Biochemist: The target is a bacterial rubrerythrin diiron-binding domain-containing protein, with this sequence: MAKAKKKAAKPKKKATKSRKKVQQDLVANMKAWRKVEIASIASTGRVMEQTENPIVRLVMEIIQRDSHMHYRVQGWIADTLEGKSVSLTPDEVGAVWGMIEDHIKLEKKTLELADEALKAIGGAKGMLIQSYLLEYLMEDEKKHNLLLERLAAVQKGMYPYG

The starting minibinder is: RSKRLMEYKGFVEFIDAILEEYEYTGDRGYRFSLRYFQPEWSQIIENVLEEFKDDDSPDAKELRKLAEDTLKRLKKIR

Here is the predicted structure of the unmutated complex.
Amino acid sequence: MAKAKKKAAKPKKKATKSRKKVQQDLVANMKAWRKVEIASIASTGRVMEQTENPIVRLVMEIIQRDSHMHYRVQGWIADTLEGKSVSLTPDEVGAVWGMIEDHIKLEKKTLELADEALKAIGGAKGMLIQSYLLEYLMEDEKKHNLLLERLAAVQKGMYPYG
Amino acid sequence: RSKRLMEYKGFVEFIDAILEEYEYTGDRGYRFSLRYFQPEWSQIIENVLEEFKDDDSPDAKELRKLAEDTLKRLKKIR
Repeated sequence: MAKAKKKAAKPKKKATKSRKKVQQDLVANMKAWRKVEIASIASTGRVMEQTENPIVRLVMEIIQRDSHMHYRVQGWIADTLEGKSVSLTPDEVGAVWGMIEDHIKLEKKTLELADEALKAIGGAKGMLIQSYLLEYLMEDEKKHNLLLERLAAVQKGMYPYG
Repeated sequence: RSKRLMEYKGFVEFIDAILEEYEYTGDRGYRFSLRYFQPEWSQIIENVLEEFKDDDSPDAKELRKLAEDTLKRLKKIR
């Protein structure tokens, strides 16, 4: 009856959860997620095989290309957790920052064009395909902007790193 | 160098994983996808083989072996 205090993990361990356990859980999650990305290839491929509609095929292709990128990203996350040494530091981003700034100007223009296009449609009927695809483009350009904003934060030293 | 190995390994492993699932299941969705992307994916694997052709490190040798096997299987998809 008196062994309970050894079963009670030290508060520090319980409060922070074991770093090894966190790493193991994240790696397992990435591996499971990679399996879903592979399954997505079959699912989207079956849809593409059953239709000749070019818009449906385009949508399936977008999803497949994203699945490829997700698989690689998940691999990077798992590999770096398991000991691969990679860093992302202000100096490394800074080395190419001028070129990245030039690209950010292009991304800003794409957001402006997407906004203009959606406003021009303004809920007009009979523009289903255009509205559907433009909404995709807008969200994808917002995603690009978020990635670059976070990379700028790295360049400015806003994130801790090893 | 190790960063480039990780980058290319992800490309090859993705394609290998799709091939493995197709070979095991026979699912037509994998076959369609493999045929749809075959020219592009074959070129990626060929670039990997060229990039690391003279790299004798164990990791590069392993990648080249996987890439060669994957490319051969990919090109057989009908």

Structural biologist: All structures and binding effects here are inferred by computation, not measured.

Biochemist: What does Lys3→Tyr + Asp27→Met do to the binder?

Structural biologist: It scores about level with the starting design, which remains the incumbent. In the binder's first helix, Lys3 only grazes the target, whereas Tyr3 rests against target Val86. In the binder's loop, Met27 gives up the salt bridge from Asp27 to target Arg46. A gain may offset a loss, or neither may matter much.

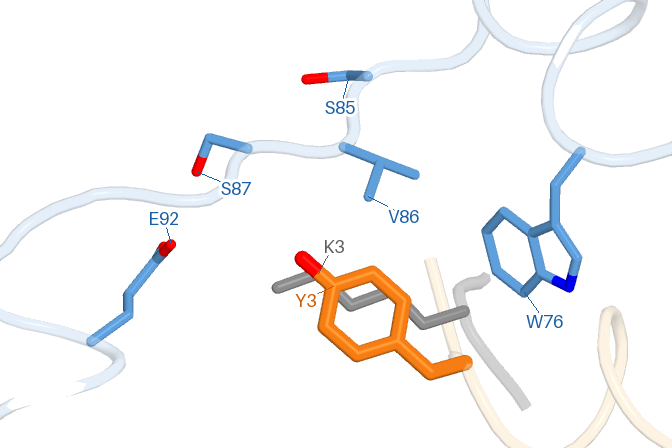
Lys3→Tyr, with the old side chain gray, the new one orange, and target residues including Trp76, Val86 and Ser87 blue. Throughout, dashed lines are the polar contacts of just the one model drawn; the discussion ignores those that don't recur across predictions.

Biochemist: And Lys3→Tyr + Phe37→Tyr?

Structural biologist: This pair is predicted to stabilize the complex, and both mutations carry forward. Tyr3 lies against target Trp76 and Val86 and hydrogen-bonds to the backbone of Ser87. In the binder's second helix, Phe37 touches target Glu61 and Gln64; Tyr37 keeps only Gln64 but adds a hydrogen bond to it. This step alone cannot divide the credit.

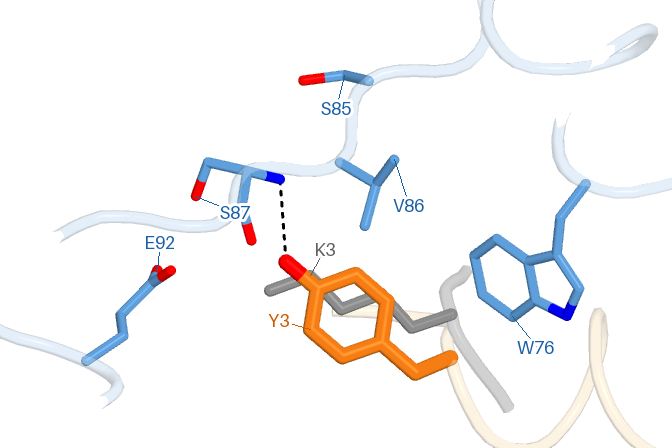
Lys3→Tyr beside target Trp76, Val86 and Ser87.

Biochemist: How does Tyr36→Arg fare?

Structural biologist: It scores below the incumbent. Tyr36, in the second helix, sits against target Met48 and Glu61 and hydrogen-bonds to the latter. Arginine keeps Met48 and forms a salt bridge with Glu61, but brings its positive charge close to target Arg57. That repulsion, or the missing ring, may outweigh the new bridge.

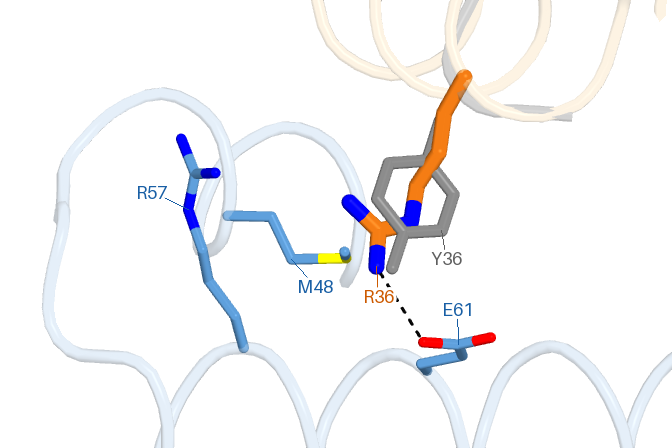
Tyr36→Arg with target Met48, Arg57 and Glu61.

Biochemist: What about Phe14→Thr + Phe32→Tyr?

Structural biologist: Together they are predicted to destabilize the complex, so neither is kept. Phe14 reaches from the first helix to target Ile38, Ile41, Ser67, His68 and Tyr71; the smaller threonine retains only His68 and Tyr71. In the second helix, Tyr32 preserves the phenylalanine's contacts with target Met48 and Glu49, adding Gly45 and a hydrogen bond to Arg57. I suspect the lost hydrophobic packing at position 14, though the mutations are not separated and binder Glu13 also loses its salt bridge to target Arg34.

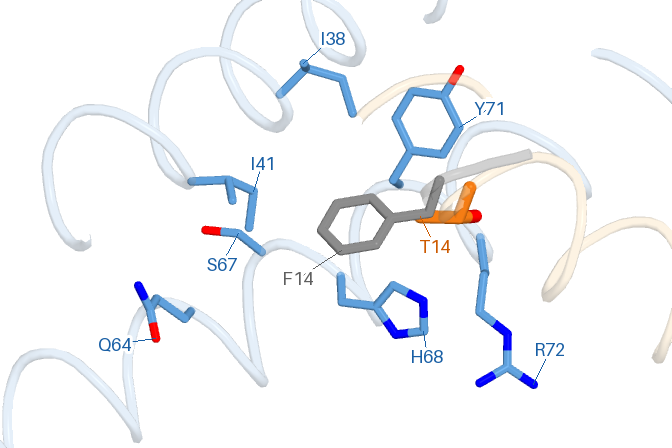
Phe14→Thr among target Ile38, Ile41, Ser67, His68 and Tyr71.

Biochemist: What happens with Phe32→Met?

Structural biologist: It scores far below the incumbent. Methionine still meets target Met48 and picks up Gly45, but loses Glu49, while binder Tyr3 comes away from target Trp76. Hydrophobicity alone seems insufficient here: a flat, rigid ring probably covers this stretch of target helix better than a flexible chain.

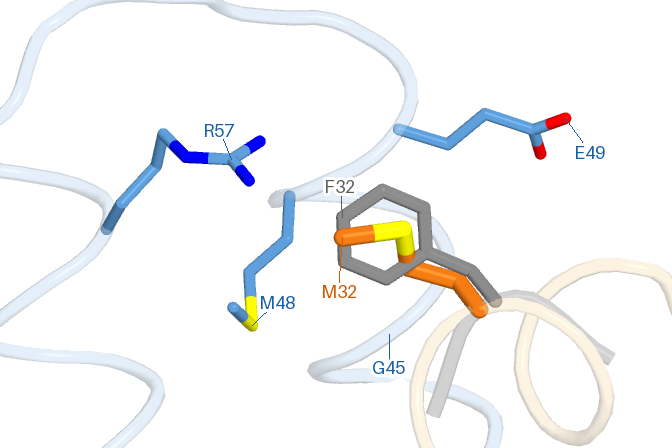
Phe32→Met beside target Gly45, Met48 and Glu49.

Biochemist: And Gly29→Ala?

Structural biologist: The prediction is a large destabilization, so glycine stays. Gly29, in the second helix, lies just within reach of target Ile41, Ala42, Gly45 and Arg46. The alanine variant cannot be placed reliably on the target, so its contacts are unknown. Plausibly the helices approach too closely to admit even a methyl group.

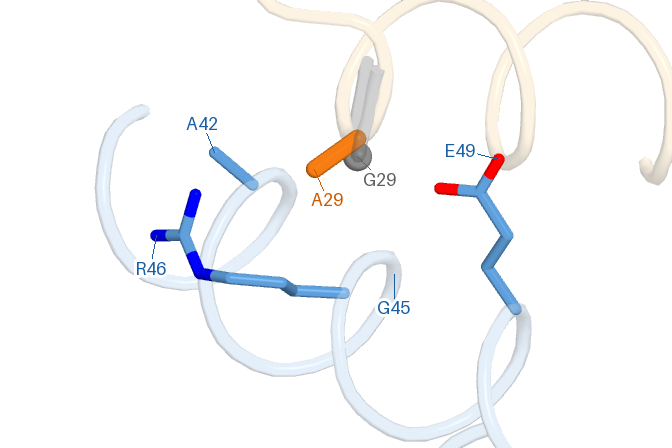
Gly29→Ala with target Ala42, Gly45, Arg46 and Glu49.

Biochemist: How does Tyr3→Ser + Phe14→His compare?

Structural biologist: It scores below the incumbent. Ser3 merely brushes target Trp76, giving up the tyrosine's packing and its hydrogen bond to the target backbone. His14 hydrogen-bonds to target His68 and still touches Tyr71, but loses Ile38, Ile41 and Ser67. As with threonine, a more polar residue abandons the isoleucines, although either mutation could be responsible for the drop.

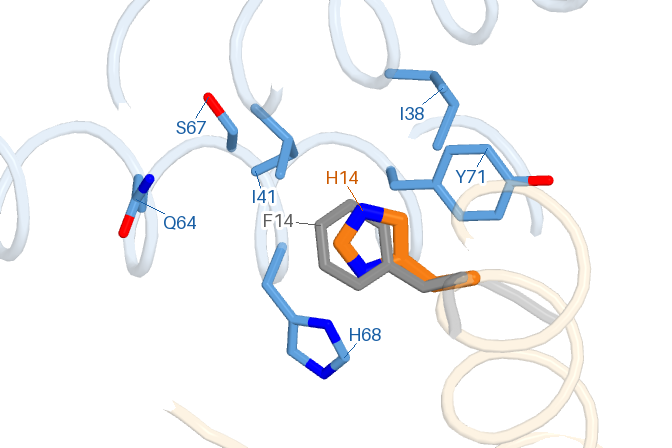
Phe14→His among target Ile38, Ile41, His68 and Tyr71.

Biochemist: What does Glu7→Asn do?

Structural biologist: It makes no appreciable difference, and the incumbent stands. Glu7, in the first helix, only skims target Arg72 and Trp76, while asparagine hydrogen-bonds to Trp76. Such a bond can bring little net benefit when it replaces bonds to water, which may be the case here.

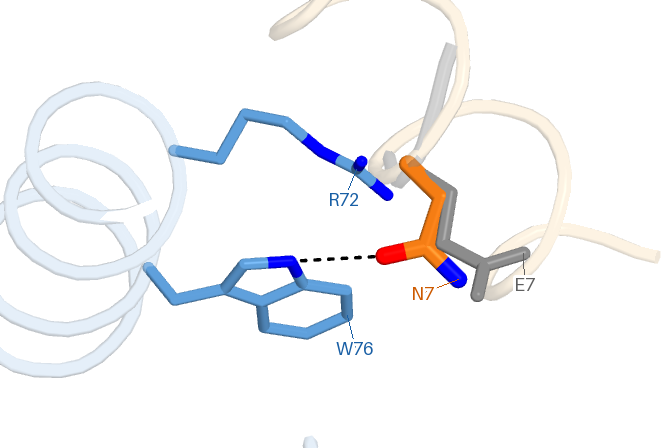
Glu7→Asn near target Arg72 and Trp76.

Biochemist: And Glu13→Asp + Phe32→Asp?

Structural biologist: That variant scores far below the incumbent, and its position on the target is too uncertain to assign contacts. Shortening Glu13 in the first helix could strain its salt bridge to target Arg34. Asp32 would put a negative charge where the ring lies against target Met48 and the negative Glu49. The latter fits the sensitivity of position 32 to methionine, but both mutations may contribute.

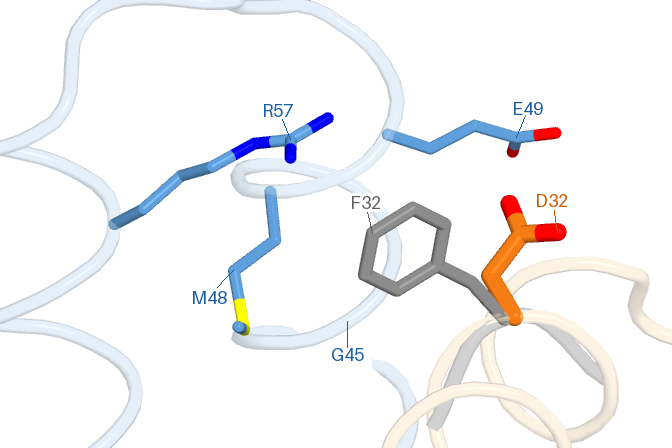
Phe32→Asp, with the variant laid onto the earlier design's pose beside target Gly45, Met48, Glu49 and Arg57.

Biochemist: What comes of Tyr37→Trp?

Structural biologist: The two designs score about the same, so tyrosine stays. Tryptophan also hydrogen-bonds to target Gln64, while its packing shifts from that residue to Glu61 and Arg65. An aromatic side chain with a hydrogen-bond donor seems to suffice, with no evident reward for extra bulk.

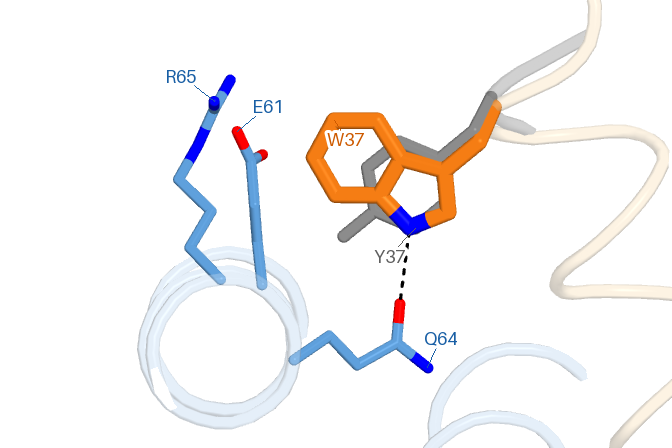
Tyr37→Trp with target Glu61, Gln64 and Arg65.

Biochemist: How about Glu40→Ser?

Structural biologist: It is predicted to destabilize the complex and is not kept. Glu40, in the second helix, forms a salt bridge with target Arg65. Serine is short and uncharged and finds no lasting partner on the target, which suggests the charge pair is useful.

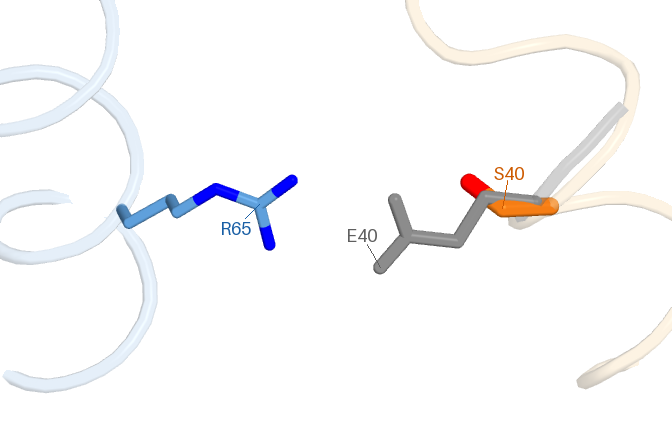
Glu40→Ser beside target Arg65.

Biochemist: And Arg1→Met?

Structural biologist: This one scores above the incumbent and replaces it. Neither residue, at the binder's N-terminus, holds a persistent contact with the target in this comparison, and binder Tyr3 loses its packing against target Trp76. The contacts do not explain the gain.

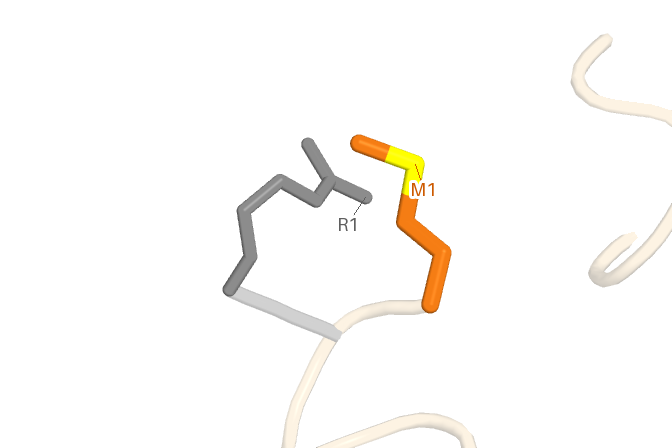
Arg1→Met, with the old binder laid onto the new pose and no target residue close enough to draw.

Biochemist: What does Tyr37→Phe do?

Structural biologist: The reversal scores below the incumbent, so Tyr37 remains. Phenylalanine touches target Glu61 and Gln64 but cannot make the hydrogen bond to Gln64. This isolates the hydroxyl and supports a contribution from Tyr37 in the earlier pair. It also fits the tolerance for tryptophan, which preserves that bond.

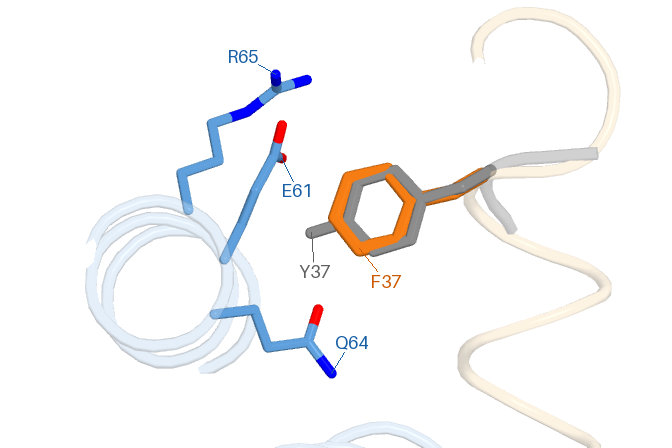
Tyr37→Phe with target Glu61, Gln64 and Arg65.

Biochemist: How does Phe11→Tyr fare?

Structural biologist: It is predicted to stabilize the complex and gives the new incumbent. Phe11, in the first helix, lies against target His68 and Arg72. Tyrosine keeps both contacts and adds a hydrogen bond to Arg72, so a hydroxyl may suit this polar patch better than a bare ring.

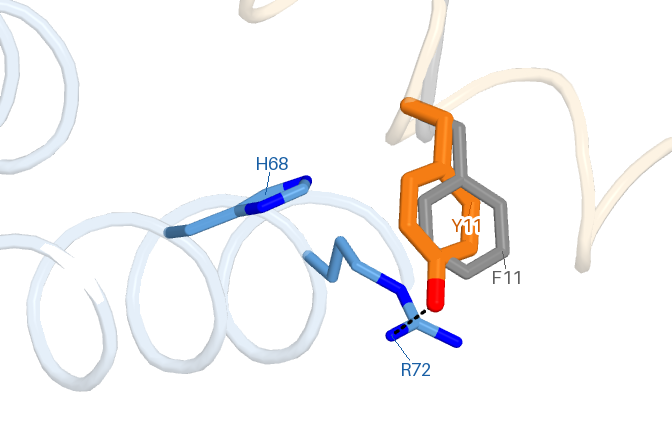
Phe11→Tyr beside target His68 and Arg72.

Biochemist: What about Tyr36→Gln?

Structural biologist: It scores far below the incumbent. Glutamine hydrogen-bonds to target Gln64, but forfeits the tyrosine's packing against Met48 and Glu61 and its bond to Glu61. Arginine, which retains both partners, suffers less in its own comparison, so engaging those two target residues appears important.

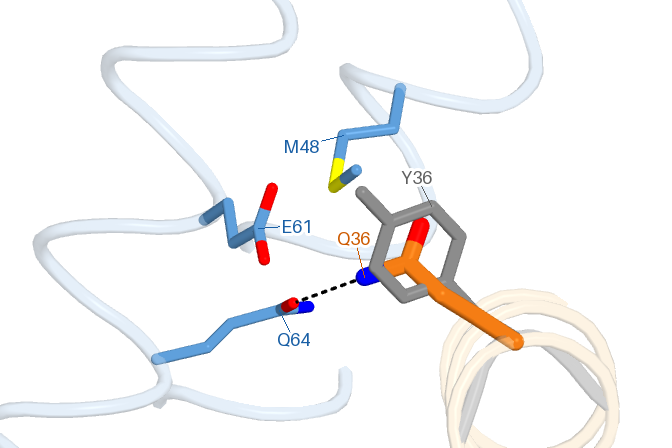
Tyr36→Gln with target Met48, Glu61 and Gln64.

Biochemist: And Tyr11→Ser?

Structural biologist: Serine scores above tyrosine and carries forward. The ring's packing against target His68 and Arg72 disappears, as does its hydrogen bond to Arg72. Instead, Ser11 hydrogen-bonds to His68, and binder Glu7 gains a backbone hydrogen bond to target Arg72. Both favored replacements at position 11 carry a hydroxyl, suggesting that polar pairing matters more here than aromatic bulk.

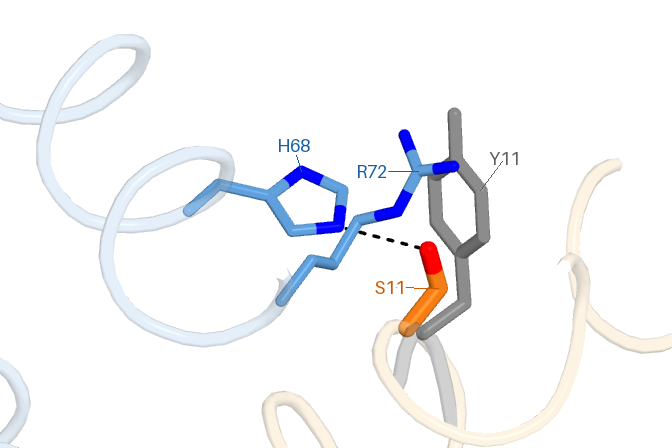
Tyr11→Ser beside target His68 and Arg72.

Biochemist: What happens with Ile18→Val?

Structural biologist: Predicted stability is essentially unchanged, and isoleucine is retained. Both side chains reach from the first helix to target Ile38 and Ile41. Valine is one carbon smaller but similarly branched and hydrophobic, which apparently serves as well.

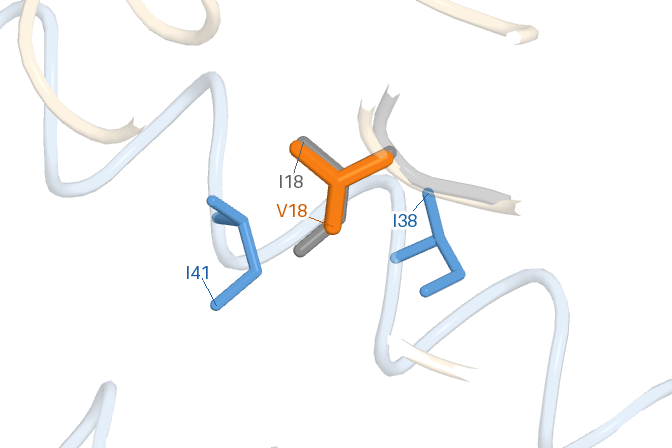
Ile18→Val with target Ile38 and Ile41.

Biochemist: How does Tyr3→Leu compare?

Structural biologist: It scores on a par with the incumbent, which stays. By now Tyr3 rests only against Val86 in a target loop; leucine keeps that contact and adds nearby Lys84. The aromatic ring seems dispensable here.

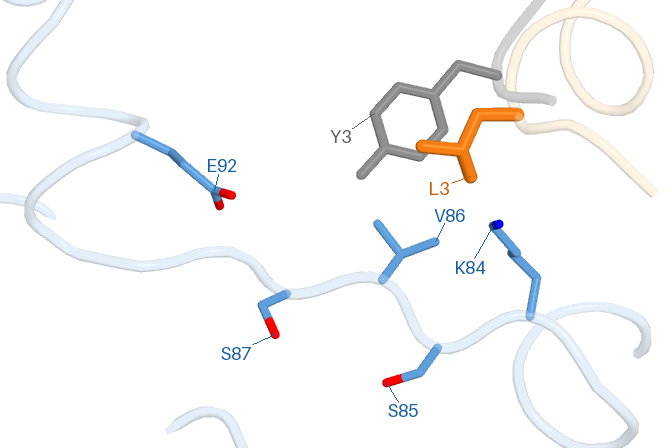
Tyr3→Leu near target Lys84, Val86 and Ser87.

Biochemist: Which design comes out best overall?

Structural biologist: The one carrying Arg1→Met + Lys3→Tyr + Phe11→Ser + Phe37→Tyr. It scores far above the start, and its interface is predicted with confidence. Its sequence is: MSYRLMEYKGSVEFIDAILEEYEYTGDRGYRFSLRYYQPEWSQIIENVLEEFKDDDSPDAKELRKLAEDTLKRLKKIR

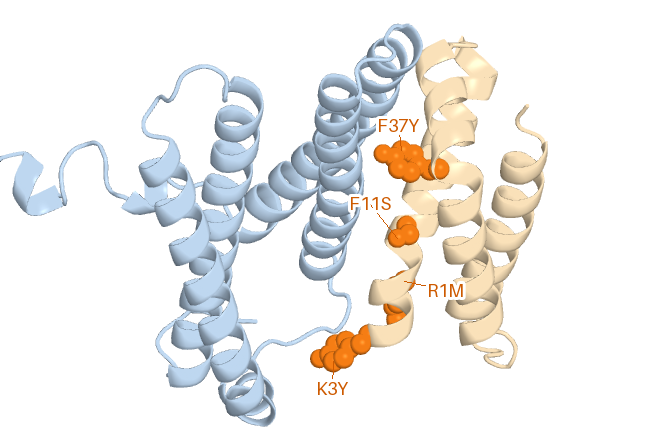
The whole final complex, with the target pale blue, the binder pale orange, and side chains that differ from the start as orange spheres.

Biochemist: What does this target want from a binder?

Structural biologist: The predictions favor aromatic packing supported by well-placed polar groups. On the binder's second helix, that means Phe32 against target Met48 and Glu49, Tyr36 engaging target Met48 and Glu61, and tyrosine or tryptophan at 37 to hydrogen-bond with target Gln64. They also favor glycine at 29 and Glu40 opposite target Arg65. Binder Tyr30 and Ser33 hydrogen-bond to the target backbone, but no step tests them.

On the first helix, the favored arrangement covers target Ile38 and Ile41 with Phe14 and either isoleucine or valine at 18, though the evidence for Phe14 comes only from paired mutations. Position 11 does best with a small hydrogen-bonding residue facing target His68, and position 3 accepts tyrosine or leucine. Met1 is preferred to arginine for unclear reasons, although it does touch target Lys84 in the final model.

The predictions argue against enlarging binder Gly29, removing the rings at 32 or 36, or dropping the hydrogen-bond donor at 37 or the charge at 40, and probably against making position 14 polar. A new hydrogen bond or salt bridge is no guarantee of tighter predicted binding, and has to be weighed against the contacts it replaces.